# Designing a nanobody against 6-carboxy-5,6,7,8-tetrahydropterin synthase

The target is bacterial 6-carboxy-5,6,7,8-tetrahydropterin synthase: MWIISKEFRFDAAHKLPHHDGKCQRLHGHSFVGKVSIKSDSLKSEGSQVGMVLDYGIIKKYLEPMRDRYLDHHYLNESTGLENPTSEELARWIFNYLKQDGLEGLYSVEIQETCTSSCIYFGEDEA

The starting binder is a 125-residue nanobody: QVQLVETGGGLVQAGGSLRLSCAASGRTDRIHAIAWFRQAPGTEREFVALIYLLGKANYADSVKGRFVISRDNDKNMAYLQMNSLKSEDTAIYYCGAQVRFRNYIGTEPSDYDYWGQGTQVTVSS

Folding the sequences together gives this model.
Amino acid sequence: MWIISKEFRFDAAHKLPHHDGKCQRLHGHSFVGKVSIKSDSLKSEGSQVGMVLDYGIIKKYLEPMRDRYLDHHYLNESTGLENPTSEELARWIFNYLKQDGLEGLYSVEIQETCTSSCIYFGEDEA
Amino acid sequence: QVQLVETGGGLVQAGGSLRLSCAASGRTDRIHAIAWFRQAPGTEREFVALIYLLGKANYADSVKGRFVISRDNDKNMAYLQMNSLKSEDTAIYYCGAQVRFRNYIGTEPSDYDYWGQGTQVTVSS
Repeated sequence: MWIISKEFRFDAAHKLPHHDGKCQRLHGHSFVGKVSIKSDSLKSEGSQVGMVLDYGIIKKYLEPMRDRYLDHHYLNESTGLENPTSEELARWIFNYLKQDGLEGLYSVEIQETCTSSCIYFGEDEA
Repeated sequence: QVQLVETGGGLVQAGGSLRLSCAASGRTDRIHAIAWFRQAPGTEREFVALIYLLGKANYADSVKGRFVISRDNDKNMAYLQMNSLKSEDTAIYYCGAQVRFRNYIGTEPSDYDYWGQGTQVTVSS
């Protein structure tokens, strides 16, 4: 079994309207995201032989999403999330990439601060 | 704001084929998904197919295997190749653009933020 990962960064603003502190007001962060792909096998032929998935392919999924919705955006508006916590962002990003067709998507991790992070592994559908 | 224009409709015999085109202009950099819907007289607008930015597609069961949606992001175009057409495929076909991400597959008209004017497809027996 292999897990490969790709980091990406974005600077964004958000409000947490239900927070009982300063985060209720508009504020910004430098976020670090990490997307992980899991596979039990490597590609056996073609240009990706010996790989789980080409990192350039992962980048093709990440960059449009990052540029259109995350980097230099007000997340409450750009994502439509009422309360864009790290947990809600990780889930939003995971679901976006899954819907866009990124195969093998295992987890999305969001670091809002240097010392803390949230990892979302997806959820079973009812 | 996004503008959408459909072309390619017309009259075709049952068993025949048509290719519809949807040309997008304006803020096309914000389009997440493009979909085709259709409306026959006396019915509601019905989901046909959608395609996401990088090519993943979903189809209504009634058209699966007969219709193929595709997308050319460099030209801001989406296409619906309709094969093995049946009389029940007769409708006005609309393209819709989804800008706001929805955390579900958007098969309802309310899931789409912009619409074209529609193009008539008529399948004769």

The site is mostly helical, mixing the target's aromatic Tyr61, Tyr69, Trp92 and Tyr96 with its polar or charged Arg68, Asn95, Gln99 and Asp100. All three of the nanobody's binding loops, CDR1, CDR2 and CDR3, reach this surface. Numbering is sequential along each chain and follows no antibody scheme.

Each step makes substitutions in the template, meaning the best design so far, and is judged against it. All structures and outcomes come from computation, and none from experiment.

Step 1. The variant with p.Val99Ile and p.Tyr104Val, both in CDR3, is predicted to bind better. Binder position 104 keeps its backbone hydrogen bond to target Gln99, which evidently needs no ring. Position 99 loses its backbone bond to target Tyr69, but binder Phe101 gains one. Binder Arg100 now rests against that tyrosine and bonds to the backbone of target Ser78, while binder Arg102 releases target Gln99. The loop appears to resettle, though neither substitution can be credited alone. Both enter the template.

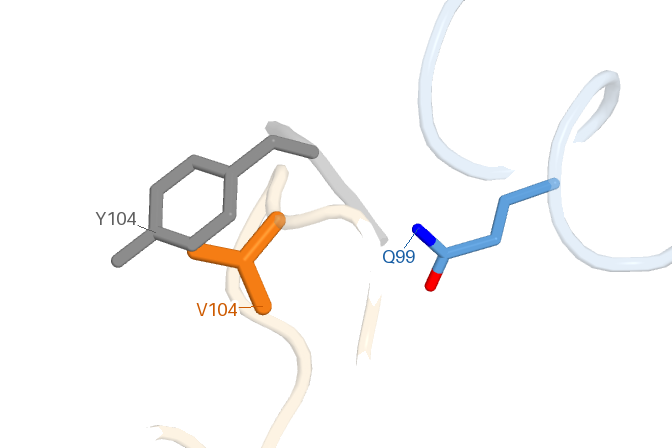
The p.Tyr104Val substitution beside target Gln99, with the old side chain gray, the new one orange and target residues blue. Each close-up shows one of several predicted models, with close polar atoms joined by dashes; the discussion ignores those that don't recur across predictions.

Step 2. For p.His32Thr in CDR1, predicted affinity is severely compromised. The histidine lies against target Tyr96 and hydrogen-bonds to target Gln99, whereas the variant has no reliably modelled position on the target. Threonine is probably too short to replace the ring. The template keeps His32.

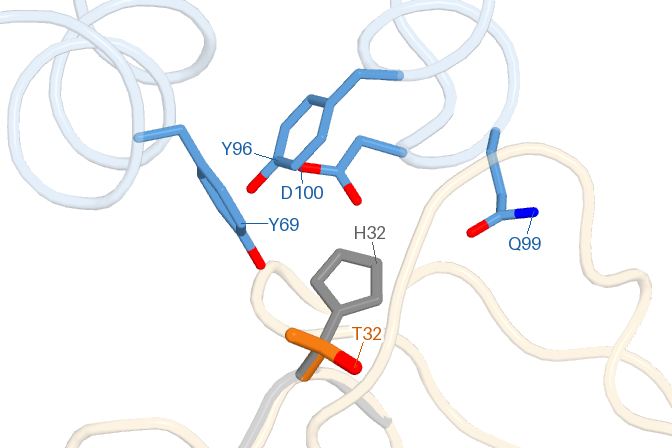
The p.His32Thr substitution, overlaid on the template's pose, with target Tyr69, Tyr96, Gln99 and Asp100.

Step 3. With p.Tyr52His, p.Leu54Pro and p.Phe101Val, expected affinity falls sharply. In the template, CDR2 residues Tyr52 and Leu54 touch target Gln99 and Tyr61 respectively, and binder Phe101 nestles among target Tyr69, Trp92, Asn95, Tyr96 and Gln99. No convincing complex emerges for the variant. Valine may underfill that aromatic pocket, but the CDR2 substitutions could also be responsible. None is kept.

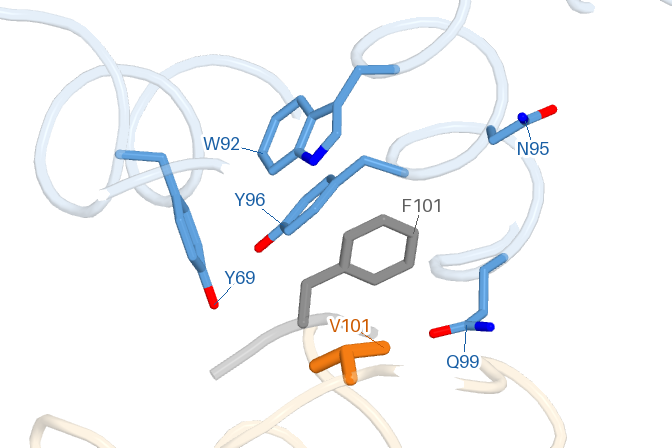
The p.Phe101Val substitution, overlaid on the template's pose, among target Tyr69, Trp92, Asn95, Tyr96 and Gln99.

Step 4. Combining p.Leu53Tyr, p.Phe101Tyr and p.Val104Pro greatly weakens predicted binding. The variant cannot be placed with confidence, so the cause is uncertain. Tyrosine may crowd the spot where binder Leu53 meets target Pro64 and Arg68, a hydroxyl at binder position 101 may not suit the pocket, and proline could disturb binder Val104's backbone bond to target Gln99. The template stands.

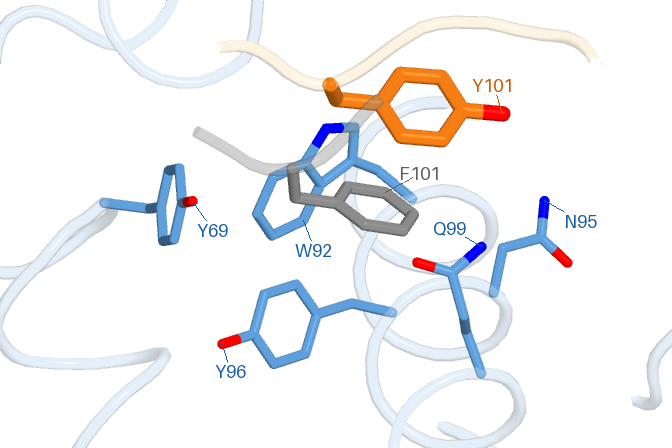
The p.Phe101Tyr substitution, overlaid on the template's pose, near target Tyr69, Trp92 and Tyr96.

Step 5. The pair p.Leu54Ser and p.Phe101Ile is computed to be strongly destabilizing for binding. Again there is no dependable pose. Serine offers target Tyr61 less nonpolar surface than leucine does, and isoleucine has no flat face for target Trp92 and Tyr96. Either loss might explain the result, and both substitutions are dropped.

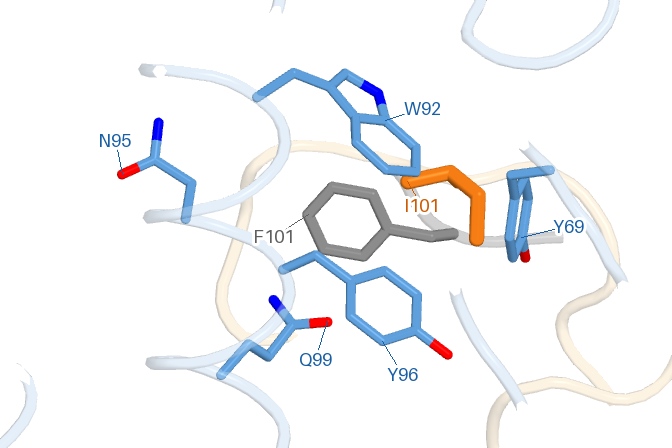
The p.Phe101Ile substitution, overlaid on the template's pose, near target Tyr69, Trp92 and Tyr96.

Step 6. The p.Phe101Trp variant is predicted to bind the target better. Tryptophan keeps the backbone bond to target Tyr69, though it no longer packs against it, and still touches target Trp92, Asn95, Tyr96 and Gln99. It also gains a hydrogen bond to Gln99 as binder His32 loses its own. Binder Arg100 trades target Tyr69 and Ser78 for the backbone of target Glu77. The larger ring, with its NH donor, seems well matched to a pocket that is both aromatic and polar. Trp101 joins the template.

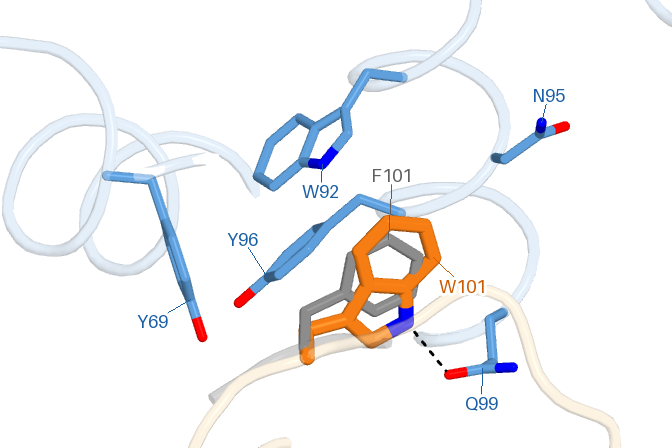
The p.Phe101Trp substitution among target Tyr69, Trp92, Asn95, Tyr96 and Gln99.

Step 7. For p.Arg30Ser, p.Leu54His and p.Ile99Thr together, modelled affinity is compromised. Binder Ser30 gains a backbone bond to target Arg68. Binder His54 stays against target Tyr61 and bonds to target Asp100 and the backbone of target Lys60, while position 99 still only grazes target Tyr69. Binder Leu53 does lose its packing against Arg68, but the contacts mostly look like gains and do not explain the decline. The template is unchanged.

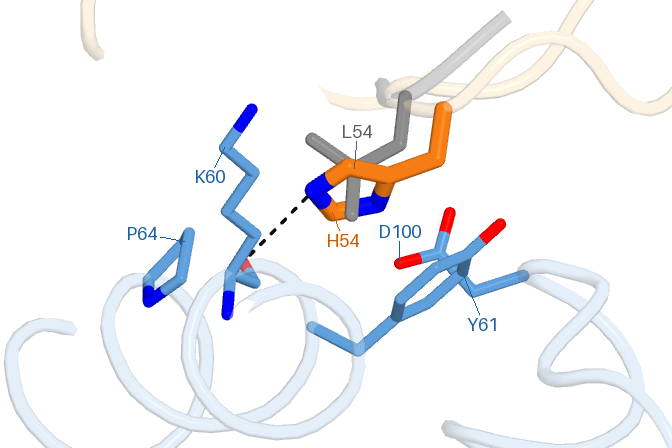
The p.Leu54His substitution with target Lys60, Tyr61, Pro64 and Asp100.

Step 8. With p.Trp101Phe and p.Asn103Asp, expected affinity goes down. Binder Asp103 adds a hydrogen bond to target Asn95, but the bond to target Gln99 passes from binder position 101 back to His32, and binder Arg100 lets go of target Glu77. Given step 6, removing tryptophan is the likely cost, although the aspartate's own effect is unknown. Neither is kept.

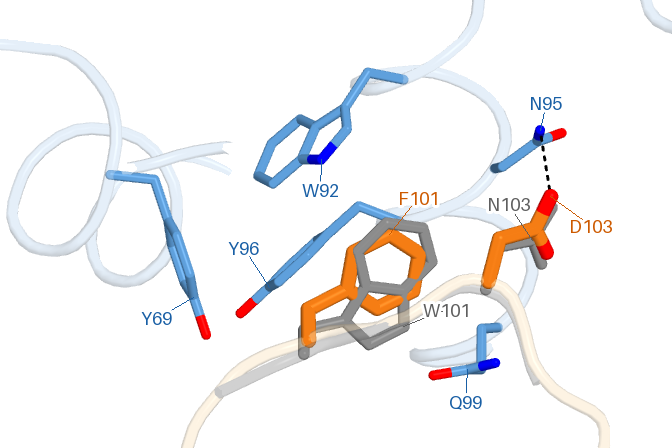
The p.Trp101Phe and p.Asn103Asp substitutions with target Trp92, Asn95, Tyr96 and Gln99.

Step 9. Together, p.Leu53Asn, p.Gln98Glu and p.Trp101Phe weaken predicted binding drastically. Where binder Leu53 presses against target Pro64 and Arg68, asparagine makes only glancing contacts. Binder position 101 loses its bonds to target Tyr69 and Gln99, and position 98 has no lasting contact before or after. New hydrogen bonds elsewhere apparently cannot offset these losses, and the template stays.

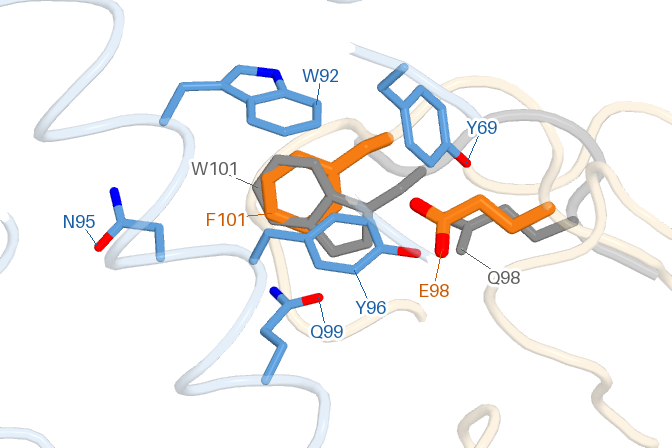
The p.Trp101Phe and p.Gln98Glu substitutions with target Tyr69, Trp92, Tyr96 and Gln99.

Step 10. On its own, p.Leu54Pro is computed to be highly destabilizing for binding. The leucine that touches target Tyr61 is gone, and no trustworthy pose remains. Proline restricts the backbone and removes its NH, which may distort CDR2 here. This substitution could have been enough to sink step 3, and it is discarded.

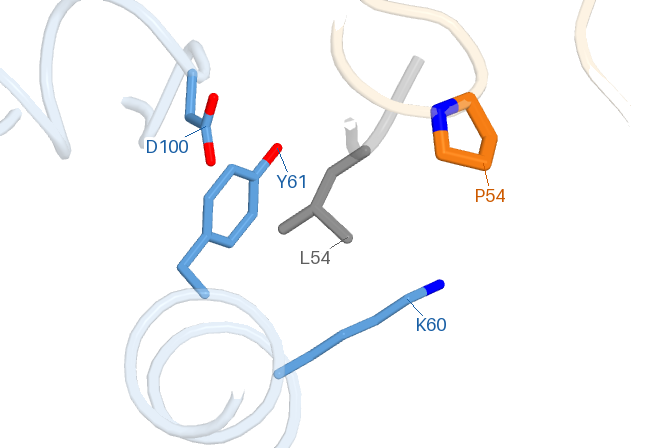
The p.Leu54Pro substitution, overlaid on the template's pose, with target Lys60, Tyr61 and Asp100.

Step 11. The variant with p.Trp101Arg and p.Val104Thr is predicted to bind far worse. Its placement on the target is uncertain. Binder position 104 holds target Gln99 through its backbone, and threonine resembles valine in shape, so suspicion falls mainly on putting a flexible, charged arginine against target Trp92 and Tyr96. Neither substitution goes forward.

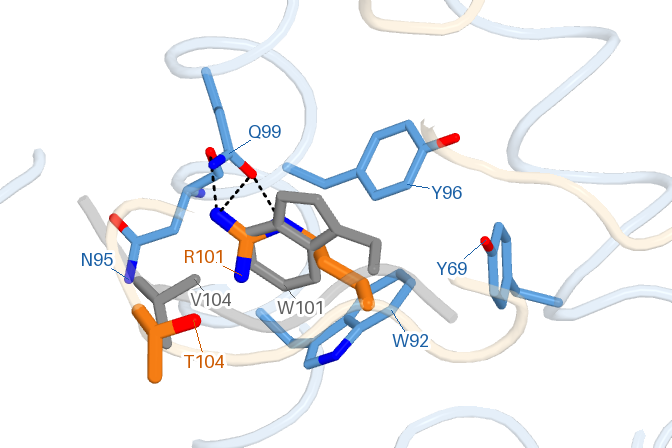
The p.Trp101Arg and p.Val104Thr substitutions with target Tyr69, Trp92, Tyr96 and Gln99.

Step 12. For p.Arg30Ser alone, predicted affinity is essentially unaltered. Both the old and new residues merely brush target Arg68, which suggests that this side chain contributes little in the current pose. The template retains Arg30.

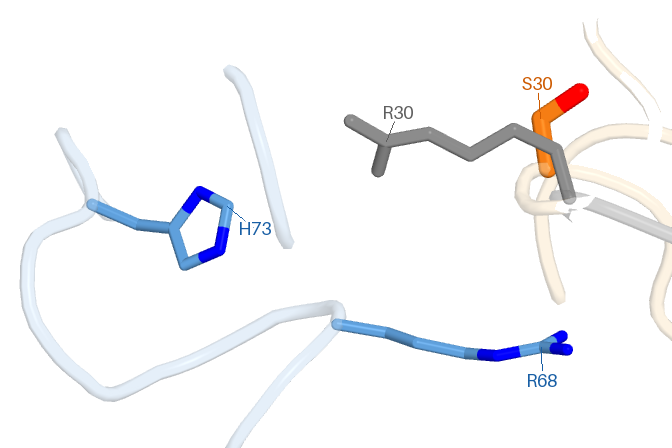
The p.Arg30Ser substitution near target Arg68 and His73.

Step 13. With p.Leu53Trp, expected affinity drops steeply. Leucine fits against target Pro64 and Arg68, but the tryptophan variant yields no credible complex. The double ring is probably too bulky for this space, as tyrosine may be in step 4. The substitution is rejected.

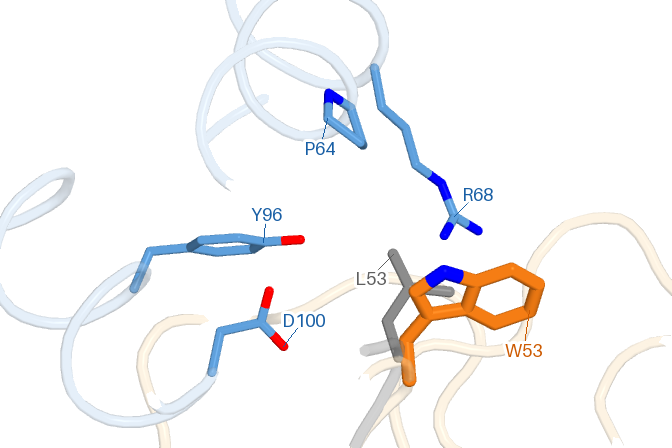
The p.Leu53Trp substitution, overlaid on the template's pose, with target Pro64, Arg68, Tyr96 and Asp100.

Step 14. Pairing p.His32Tyr with p.Ile99Thr improves predicted binding. Like the histidine in the current template, binder Tyr32 lies against target Tyr96 and bonds to target Asp100. Binder position 99 loses its faint touch on target Tyr69, and binder Trp101 loses its bond to target Gln99. A larger ring may cover Tyr96 better, but the contacts give no clear reason for the gain. Both substitutions enter the template.

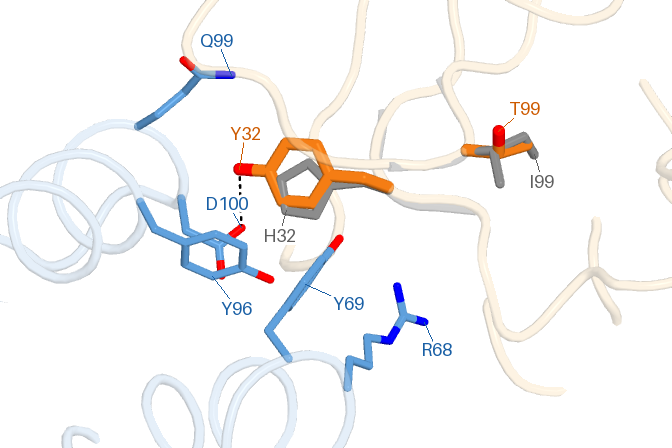
The p.His32Tyr and p.Ile99Thr substitutions with target Arg68, Tyr69, Tyr96, Gln99 and Asp100.

Step 15. The combination of p.Arg30Ser, p.Leu53Pro and p.Leu54His is computed to be stabilizing for binding. Binder position 53 leaves target Pro64 and Arg68 for target Asp100. Binder His54 keeps leucine's packing against target Tyr61 and Asp100, bonds to that aspartate through both side chain and backbone, and also bonds to the backbone of target Lys60. Binder Tyr32 shifts its bond to the backbone of target Tyr96. Binder Ser30 settles against target Arg68, although binder Asp29 and Ile31 lose their backbone bonds to it and binder Arg27 brings a like charge close. This design differs from the unsuccessful variant of step 7 only by Tyr32 and Pro53, so the value of His54 may depend on its neighbours. All three substitutions are carried forward.

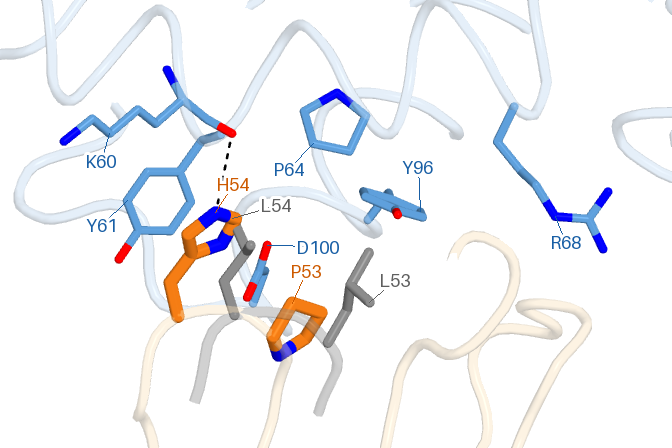
The p.Leu54His and p.Leu53Pro substitutions with target Lys60, Tyr61, Pro64, Arg68, Tyr96 and Asp100.

Step 16. The p.Pro53Asn variant is predicted to bind much worse. Proline sits against target Asp100, while the asparagine variant finds no reliable pose. Since leucine also serves here in earlier templates, a modest nonpolar side chain may matter more than rigidity alone. Pro53 stays.

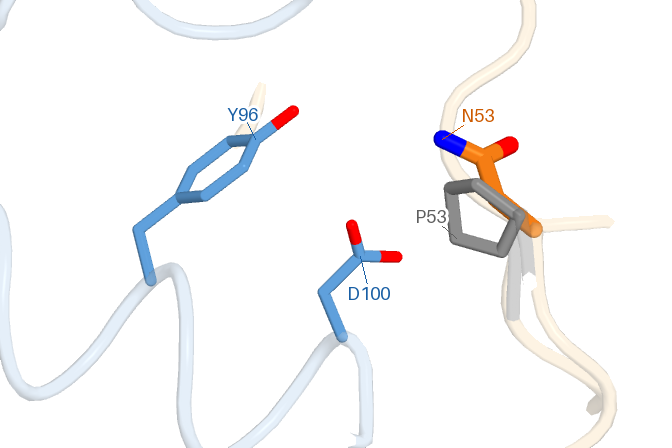
The p.Pro53Asn substitution, overlaid on the template's pose, with target Tyr96 and Asp100.

The best design overall comes from step 15. Relative to the start it carries p.Arg30Ser, p.His32Tyr, p.Leu53Pro, p.Leu54His, p.Val99Thr, p.Phe101Trp and p.Tyr104Val. It is predicted to bind far better, with a confidently modelled interface.

Its sequence is: QVQLVETGGGLVQAGGSLRLSCAASGRTDSIYAIAWFRQAPGTEREFVALIYPHGKANYADSVKGRFVISRDNDKNMAYLQMNSLKSEDTAIYYCGAQTRWRNVIGTEPSDYDYWGQGTQVTVSS

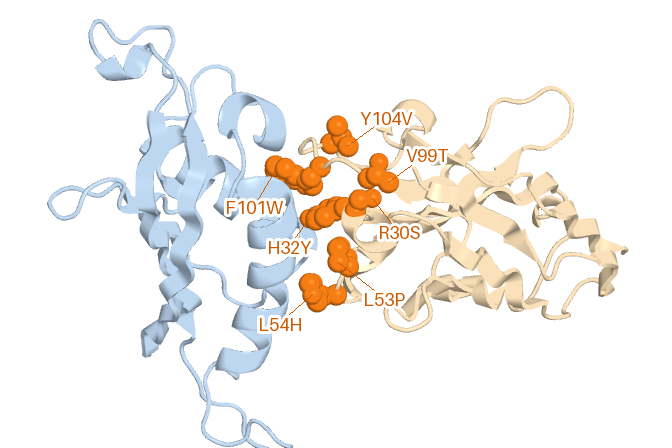
The whole final complex, with the target pale blue, the binder pale orange and side chains that differ from the start as orange spheres.

Against this target, the predictions most clearly favor a large aromatic at binder position 101. Tryptophan outperforms phenylalanine against target Trp92, Asn95 and Tyr96, and bonds to target Gln99 in the final model. They also favor a ring that can hydrogen-bond at binder position 32, facing target Tyr96 and Asp100. In CDR2 they favor a modest nonpolar residue at 53, followed by one that can cover target Tyr61: either two leucines or, in the best design, proline and then a histidine that bonds to target Asp100. Binder position 104 works through its backbone and needs no ring.

The predictions argue against threonine at binder position 32, tryptophan or asparagine at 53, and proline at 54, each very costly alone. Valine, isoleucine, tyrosine and arginine at 101 also look risky, though they appear only alongside other substitutions. Extra hydrogen bonds do not by themselves ensure better predicted binding, and seem to pay only when the surrounding side chains fit.